# Fitting a minibinder to heme oxygenase

A site that mixes hydrocarbon with charge poses a problem of placement: a binder must cover the nonpolar patches without stranding the polar groups beside them. The heme oxygenase of Allosphingosinicella offered such a site, with leucine, phenylalanine and glycine lying among charged side chains on its helices and loops.

Target sequence: MSTRAALRARTAEEHERVDALFGRFDLASEDGYRGFLAAQAGAFLPIEEALDAAGIGDLVPDWHERRRGDALRADLSRLGVAIPDGAHPVFAGEADVLGALYVLEGSRLGGSLLKKSIQADFPRAFLDAPQPPGAWRKLLALIDVTLNRPDQTDRAVEAACMVFGAFESSGARVLELGRA

Starting binder, 66 residues: SDDEDLKFYFGFMYSVFLRFFTTKQIVEILEEGIAEFKATGSADDEQIAALKRLLEKFRRRYRREQ

The two are predicted to dock like this:
Amino acid sequence: MSTRAALRARTAEEHERVDALFGRFDLASEDGYRGFLAAQAGAFLPIEEALDAAGIGDLVPDWHERRRGDALRADLSRLGVAIPDGAHPVFAGEADVLGALYVLEGSRLGGSLLKKSIQADFPRAFLDAPQPPGAWRKLLALIDVTLNRPDQTDRAVEAACMVFGAFESSGARVLELGRA
Amino acid sequence: SDDEDLKFYFGFMYSVFLRFFTTKQIVEILEEGIAEFKATGSADDEQIAALKRLLEKFRRRYRREQ
């Protein structure tokens, strides 16, 4: 089984839990959209920073074109949302880095579709952030070429599960804070 | 029930579409999105094919709701 196939198959439950949780944000409302972006930020920002610290740019040549952290910070600032605290993981190698990036990049297509449905005056730099053509296909190819041993596959899956877990924890915190 | 391929290409944002948009709105979003992604080259052939399968699923659902 290729590493891309293992990532997809072995993170499916984590993916479904995060999807169910994030589905509770009403993106048509300002409060729901604020919560959605805050929940994204609590995981996305510390993970992107950890990828930067791990030297991802040496491994992923188009990394600077894939970064969305500044767009997310700009949206939060326009919405008056404080950037939430989140744990900063440490990525130790290529498998960790690519497994984490897989999760961050896997929601881009859905996000691009969602931006068409939010209110016109909502800041949407995060959802609207461009990527180079073929970015997803290129990432999956890099994963398979770089991570071709079973131990590398296992580490990528473990990193991807940890990243999904970070999104789940962040989403749960934001939803709990929104209860009166 | 959703195809695992469709959930995969949607990331963890699929339930948002199911919960907060009508079937008609989902069809319109997908039609416009697919056209834009093709025009800009921002999705590859496999991603476009998956979105077209999703679009047809919701078109069938919309027809049943009529």

All structures and binding outcomes here were computed, not measured in a laboratory. Each candidate carried one substitution in the binder and was compared with the baseline, the best design up to that point.

## Valine in place of Gly41

The first candidate had valine in place of Gly41, a loop residue that only grazed the target's Pro133 and Gly134. The substitution was classified as neutral for predicted affinity. Valine made no closer approach, so its added bulk apparently found nothing to cover. The starting design remained the baseline.

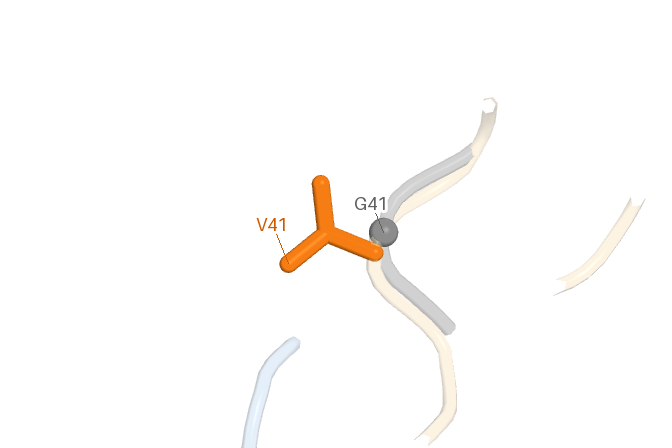
Valine (orange) in place of Gly41 (gray), with no target residue near enough to be drawn in the blue used for the target in close-ups. Dashes in these pictures mark polar contacts in a single prediction; a bond that most other predictions lack is treated as absent in the text.

## Histidine in place of Met13

Met13, in the binder's second helix, lay against the target's Phe36, Gly110, Gly111 and Leu114, and its backbone hydrogen-bonded to Asp19. Once histidine was introduced, the design was predicted to bind neither more tightly nor more weakly. The ring kept the packing and added target Ser107, but the backbone bond disappeared, as did the salt bridge from binder Lys7 to target Glu16. Gains and losses may have cancelled, and methionine stayed.

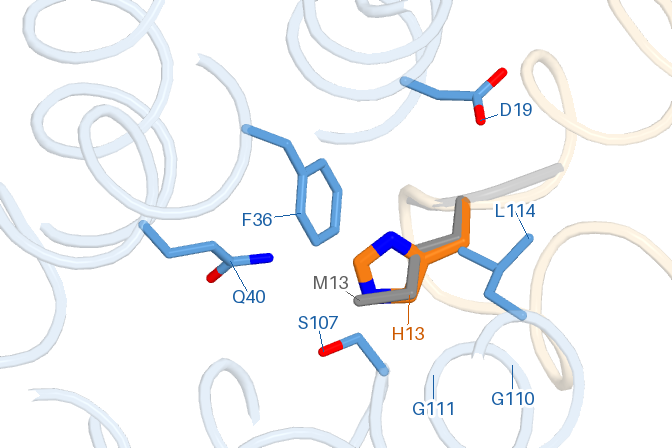
Histidine in place of Met13, with target Asp19, Phe36, Ser107, Gly110, Gly111 and Leu114.

## Phenylalanine in place of Tyr14

Tyr14, next along the helix, bonded to target Asp19 through its backbone. According to the model, phenylalanine there likely had no effect on binding. The bond survived, as expected for an interaction that did not involve the hydroxyl. The baseline was unchanged.

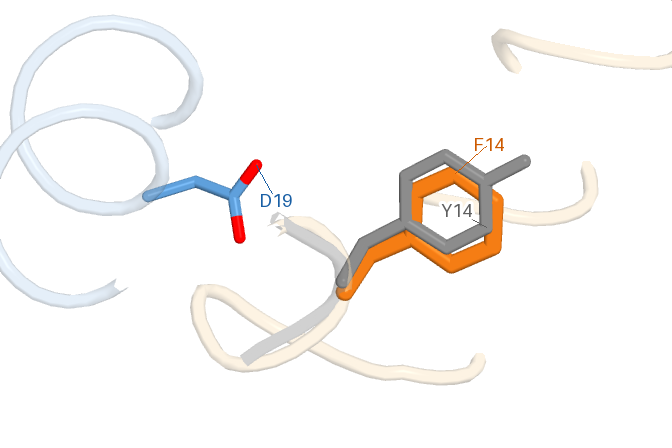
Phenylalanine in place of Tyr14, beside target Asp19.

## Tyrosine in place of Phe17

Phe17, also in the second helix, rested on the target's Leu113 and Leu114. Computed against the baseline, tyrosine gave a flat outcome for binding. It touched only Leu114, while contacts shifted around binder residues 10 to 12. The hydroxyl seemed to offer nothing to this nonpolar patch and was not adopted.

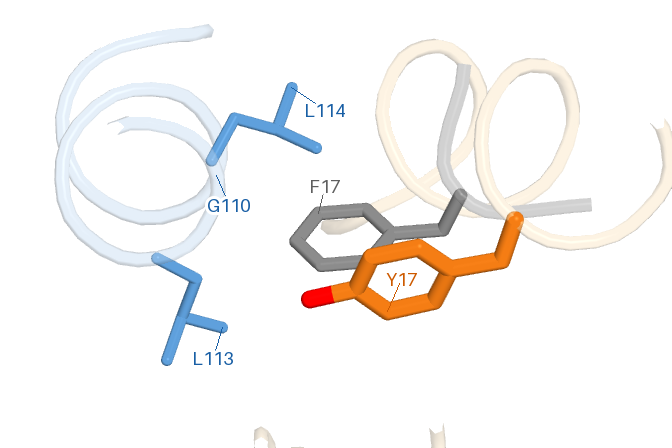
Tyrosine in place of Phe17, with target Gly110, Leu113 and Leu114.

## Phenylalanine in place of Asp44

Asp44, in the loop before the binder's last helix, lay against target Arg137. On this prediction, phenylalanine in its place would make binding weaker. The ring settled on the target's Arg108 and Leu109 instead. That packing probably failed to repay the removal of a negative charge near arginine, and aspartate was kept.

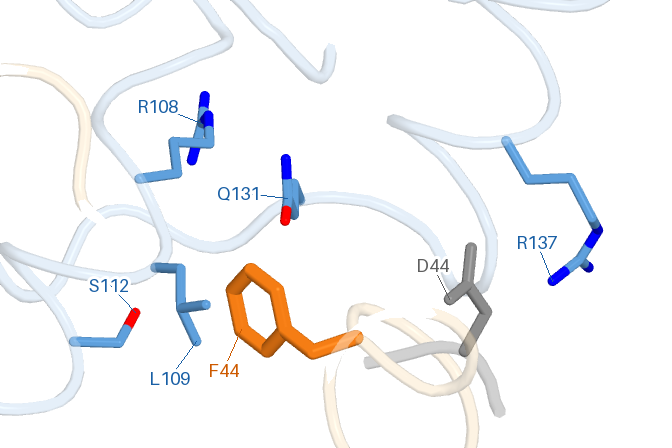
Phenylalanine in place of Asp44, with target Arg108, Leu109 and Arg137.

## Methionine in place of Phe17

Another candidate put methionine in place of Phe17, the ring over target Leu113 and Leu114. Predicted recognition of the target was about equal to that of the baseline. Methionine merely brushed Leu114, which suggested that close packing here was dispensable. Phenylalanine remained.

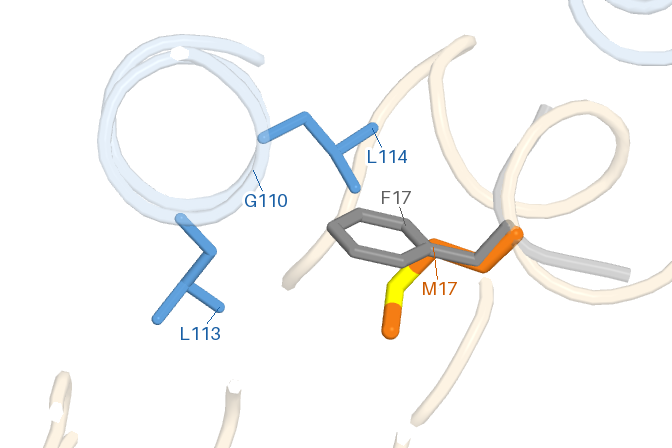
Methionine in place of Phe17, with target Gly110, Leu113 and Leu114.

## Tyrosine in place of Gly11

Gly11, in the loop between the binder's first two helices, made a backbone hydrogen bond to target His15. The tyrosine mutant was classed as affinity-neutral in the prediction. Its ring fitted against the target's His15, Val103, Gly106, Ser107 and Phe164, but the bond was lost and binder Val16 and Phe17 gave up some packing. Filling this space apparently cost as much as it returned, so glycine stayed.

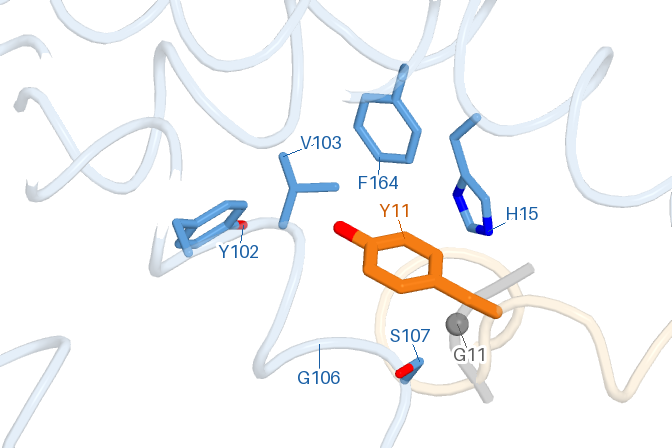
Tyrosine in place of Gly11, among target His15, Val103, Gly106, Ser107 and Phe164.

## Valine in place of Phe12

Phe12, in the same loop, nestled among the target's Val18, Asp19, Phe22, Ser107 and Phe167, its backbone bonded to His15. With valine introduced, modelled binding became neither tighter nor weaker. Only the contacts with Val18 and Asp19 survived, and the contacts did not explain why so much could be spared. The baseline stood.

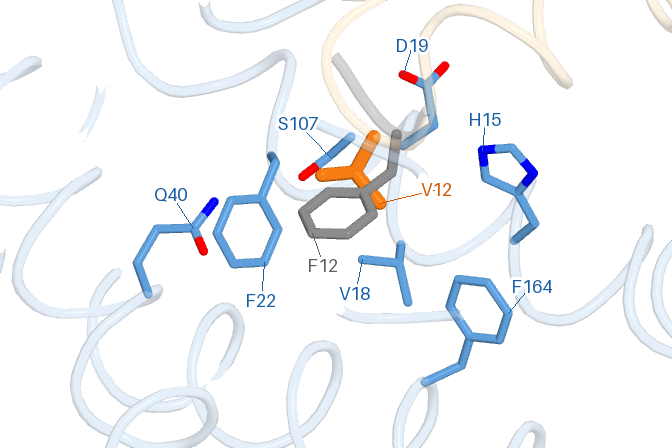
Valine in place of Phe12, with target His15, Val18, Asp19, Phe22 and Ser107.

## Isoleucine in place of Phe20

Phe20, at the end of the binder's second helix, lay across the target's Arg24, Phe25 and Asp26. The model indicated that isoleucine likely left binding unchanged. The new side chain touched target Ser117 instead, and one nonpolar contact seemed about as useful as the other. The substitution was set aside.

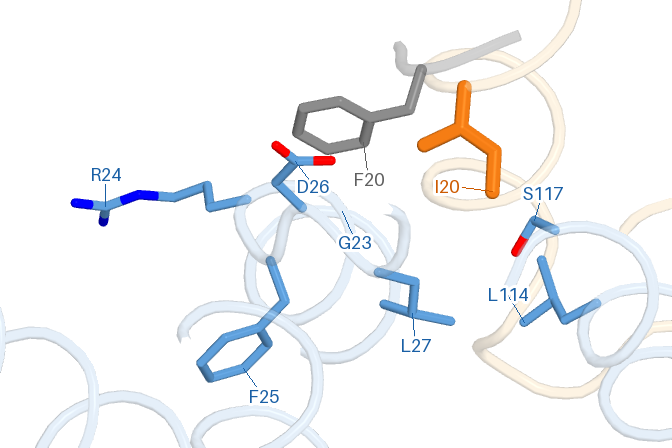
Isoleucine in place of Phe20, with target Arg24, Phe25, Asp26 and Ser117.

## Tyrosine in place of Ser42

Ser42, in the loop after the binder's third helix, made only glancing contact with target Gln131. For tyrosine at this position, the computed outcome was positive for binding. Tyr42 packed against the target's Leu109, Ser112 and Gln131, and its backbone hydrogen-bonded to Gln131. The longer side chain probably helped by covering surface that serine could not reach. This candidate became the baseline.

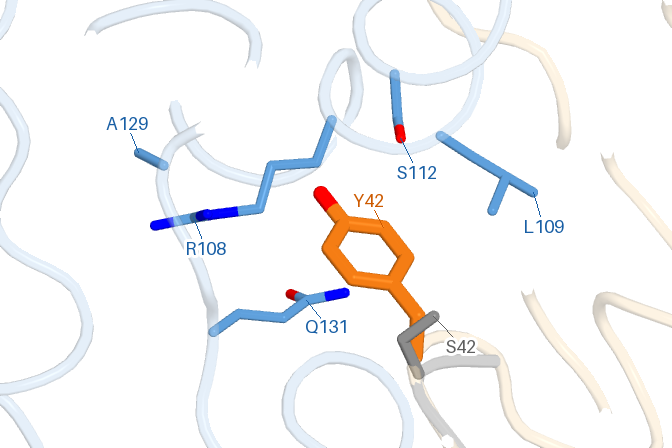
Tyrosine in place of Ser42, with target Leu109, Ser112 and Gln131.

## Asparagine in place of Phe20

With Tyr42 present, asparagine was tried in place of Phe20, whose ring still lay on target Arg24, Phe25 and Asp26. On this prediction, it would make binding much stronger. Asn20 hydrogen-bonded to the backbone of the target's Phe25 and Leu27 and packed against Leu27. Contacts also shifted elsewhere, with binder Met13 losing its bond to target Asp19.

A loop often leaves backbone groups available for hydrogen bonding. An amide can pair with them, whereas phenylalanine and isoleucine side chains cannot, which plausibly explained the difference. Asn20 joined Tyr42 in the baseline.

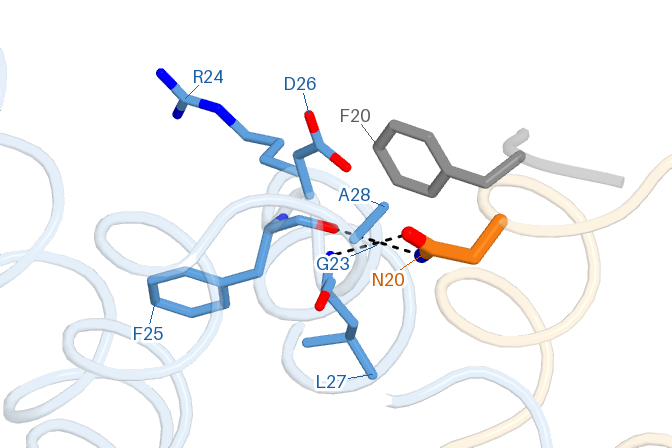
Asparagine in place of Phe20, with the target's Arg24, Phe25, Asp26 and Leu27.

## Asparagine in place of Phe21

Phe21, in the loop just beyond, leaned on the target's Lys116 and Ser117. In the asparagine variant, predicted recognition improved over the baseline. Asn21 formed a hydrogen bond to Ser117, and binder Val16 picked up packing on target Phe22 and Gly23. A small amide probably suited this polar edge better than a hydrophobic ring. Asn21 was carried forward with Asn20 and Tyr42.

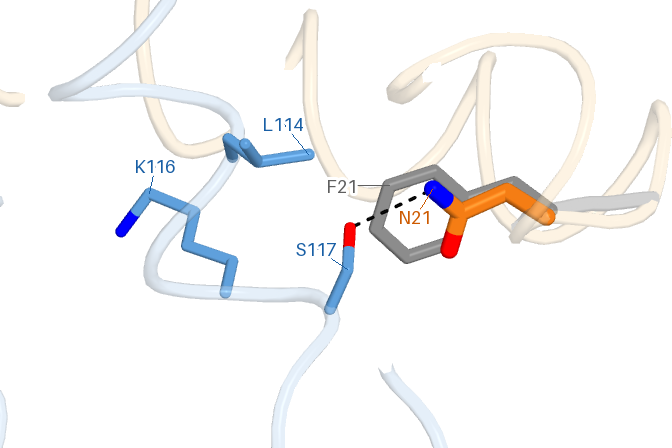
Asparagine in place of Phe21, with target Leu114, Lys116 and Ser117.

## Tyrosine in place of Phe12

Phe12 now touched the target's Val18, Asp19, Phe22, Gln40, Phe164 and Phe167, with a backbone bond to Ser107. The tyrosine mutant was classified as neutral for computed affinity. It kept most of the packing and hydrogen-bonded to Gln40, while its backbone bond moved to target His15. Binder Asn21, however, lost its bond to target Ser117, perhaps offsetting any gain. The baseline was retained.

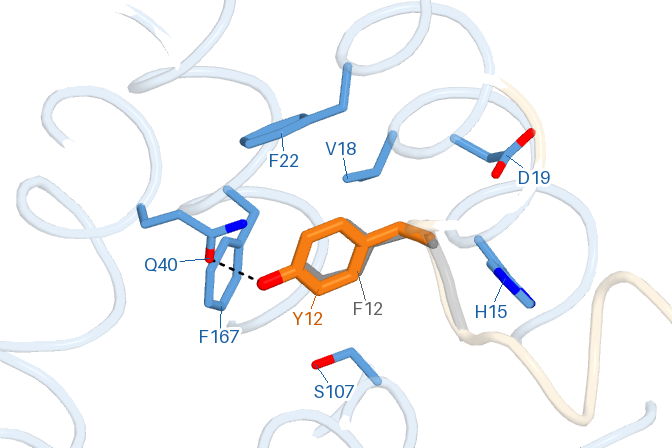
Tyrosine in place of Phe12, with target His15, Val18, Asp19, Phe22, Gln40 and Phe167.

## Tyrosine in place of Phe10

Phe10, at the end of the binder's first helix, sat against target Gly110 and Leu113. Once tyrosine was introduced, the design became a far weaker binder in the prediction. The ring kept the same partners, although binder Phe8, Phe12 and Val16 each lost some packing. The contacts alone did not account for so large a drop; the hydroxyl may have been buried without a partner. The candidate was discarded.

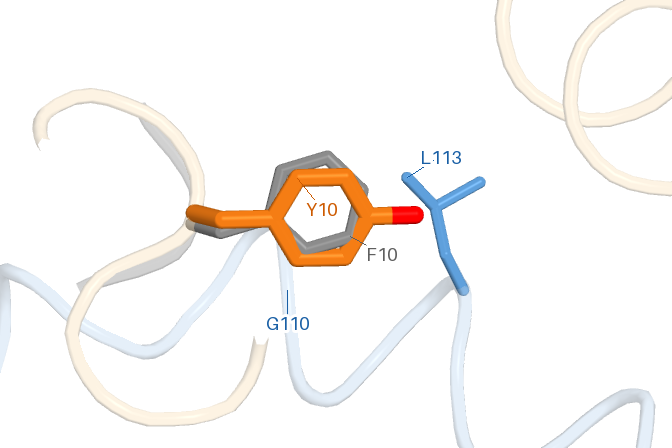
Tyrosine in place of Phe10, against target Gly110 and Leu113.

## Arginine in place of Phe10

Arginine was next put in place of Phe10, over the same target Gly110 and Leu113. By the model's account, it likely diminished binding greatly. Arginine only skimmed the target's Gly106, Ser107 and Gly110, and binder Phe12 lost its backbone bond to Ser107. Together with the tyrosine result, this suggested a spot intolerant of a longer, polar-tipped side chain. Phe10 was kept.

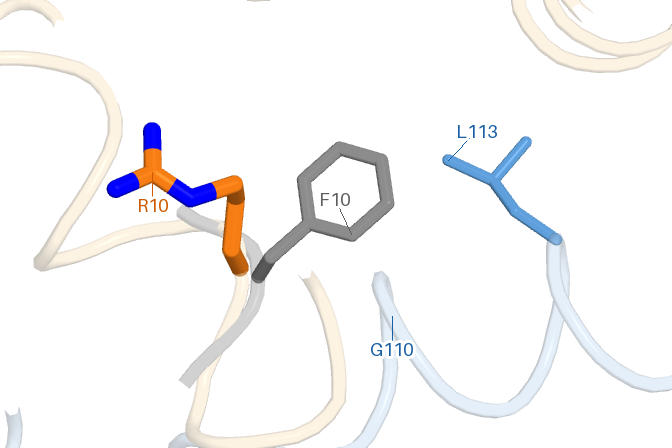
Arginine in place of Phe10, with target Gly110 and Leu113.

## Threonine in place of Phe12

Threonine was tried in place of Phe12, whose ring occupied the pocket lined by target Val18, Phe22, Phe164 and Phe167. Against the baseline, the computed outcome was flat. Thr12 still touched Val18 and Phe164, and bonded to target Ser107 through both backbone and side chain. Since valine and tyrosine had also been tolerated, the position seemed broadly permissive. The baseline did not change.

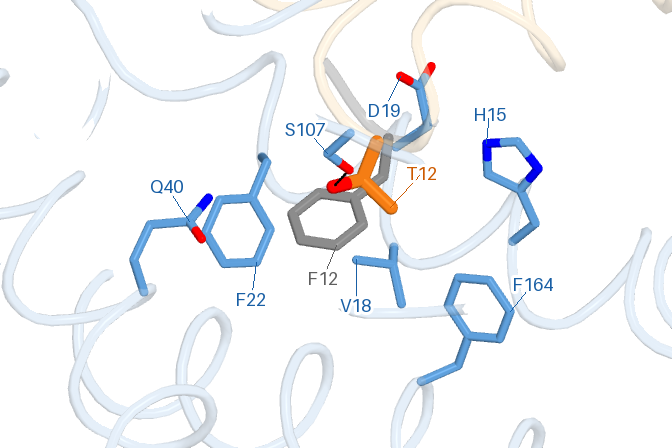
Threonine in place of Phe12, with target Val18, Phe22, Ser107 and Phe164.

## Leucine in place of Asp5

Asp5, in the binder's first helix, formed a salt bridge with target Arg8. On this prediction, leucine there would weaken binding. It hardly reached the arginine and could not complement its charge, so the lost bridge was the likely cause. Aspartate stayed.

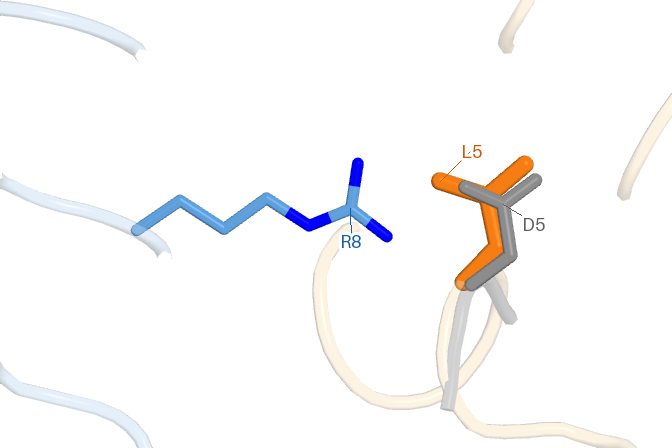
Leucine in place of Asp5, beside target Arg8.

## Glutamate in place of Asp44

Glutamate in place of Asp44 lengthened the acidic side chain that lay against target Arg137. Modelled recognition was about equal to that of the baseline. Glu44 made a salt bridge with Arg137, but binder Phe8 and Phe12 lost some packing and Asn21 lost its bond to target Ser117. Keeping the charge may explain why glutamate was tolerated where phenylalanine had not been. It was not adopted.

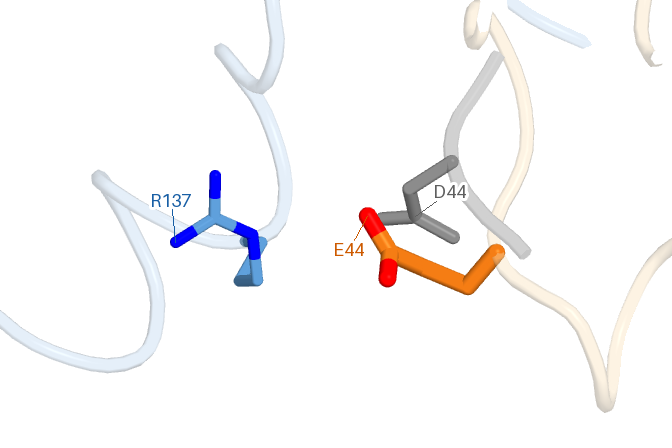
Glutamate in place of Asp44, beside target Arg137.

## The resulting design

The best design carried asparagine in place of both Phe20 and Phe21, and tyrosine in place of Ser42. It was predicted to bind far better than the starting design, with a confidently modelled interface.

Final sequence: SDDEDLKFYFGFMYSVFLRNNTTKQIVEILEEGIAEFKATGYADDEQIAALKRLLEKFRRRYRREQ

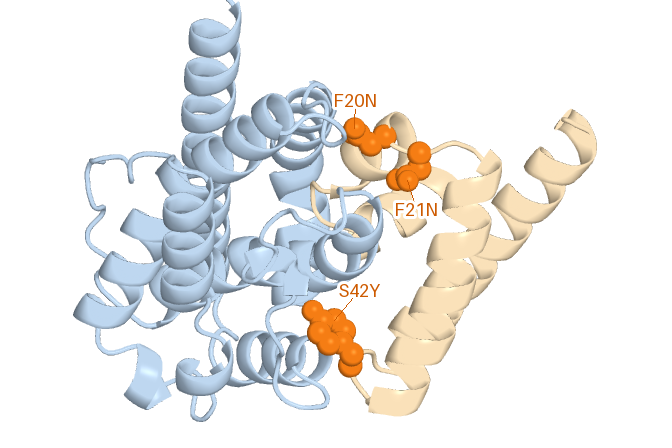
The whole final complex, with the target pale blue, the binder pale orange and the substituted side chains Asn20, Asn21 and Tyr42 as orange spheres.

## What the target asks of a binder

The predictions favored a nonpolar center with polar partners around it. The most sensitive central position tested was binder Phe10, on target Gly110 and Leu113. Binder Phe37 and Leu51 covered target Leu109 and Leu113, though neither was varied, and tyrosine at binder position 42 extended that cover toward Gln131.

At the edges, the predictions favored asparagine at binder position 20 for the backbone of target Phe25 and Leu27, and at 21 for Ser117. They also favored acidic side chains at binder positions 5 and 44, facing target Arg8 and Arg137. Binder positions 11 to 14, 17 and 41 accepted the substitutions tried without benefit, so extensive contact did not by itself mark a residue as essential.

The choices to avoid, on these predictions, were a hydroxyl or positive charge at binder position 10, hydrophobic replacements for the acids facing arginine, and nonpolar rings at 20 and 21, where the target offered hydrogen bonds.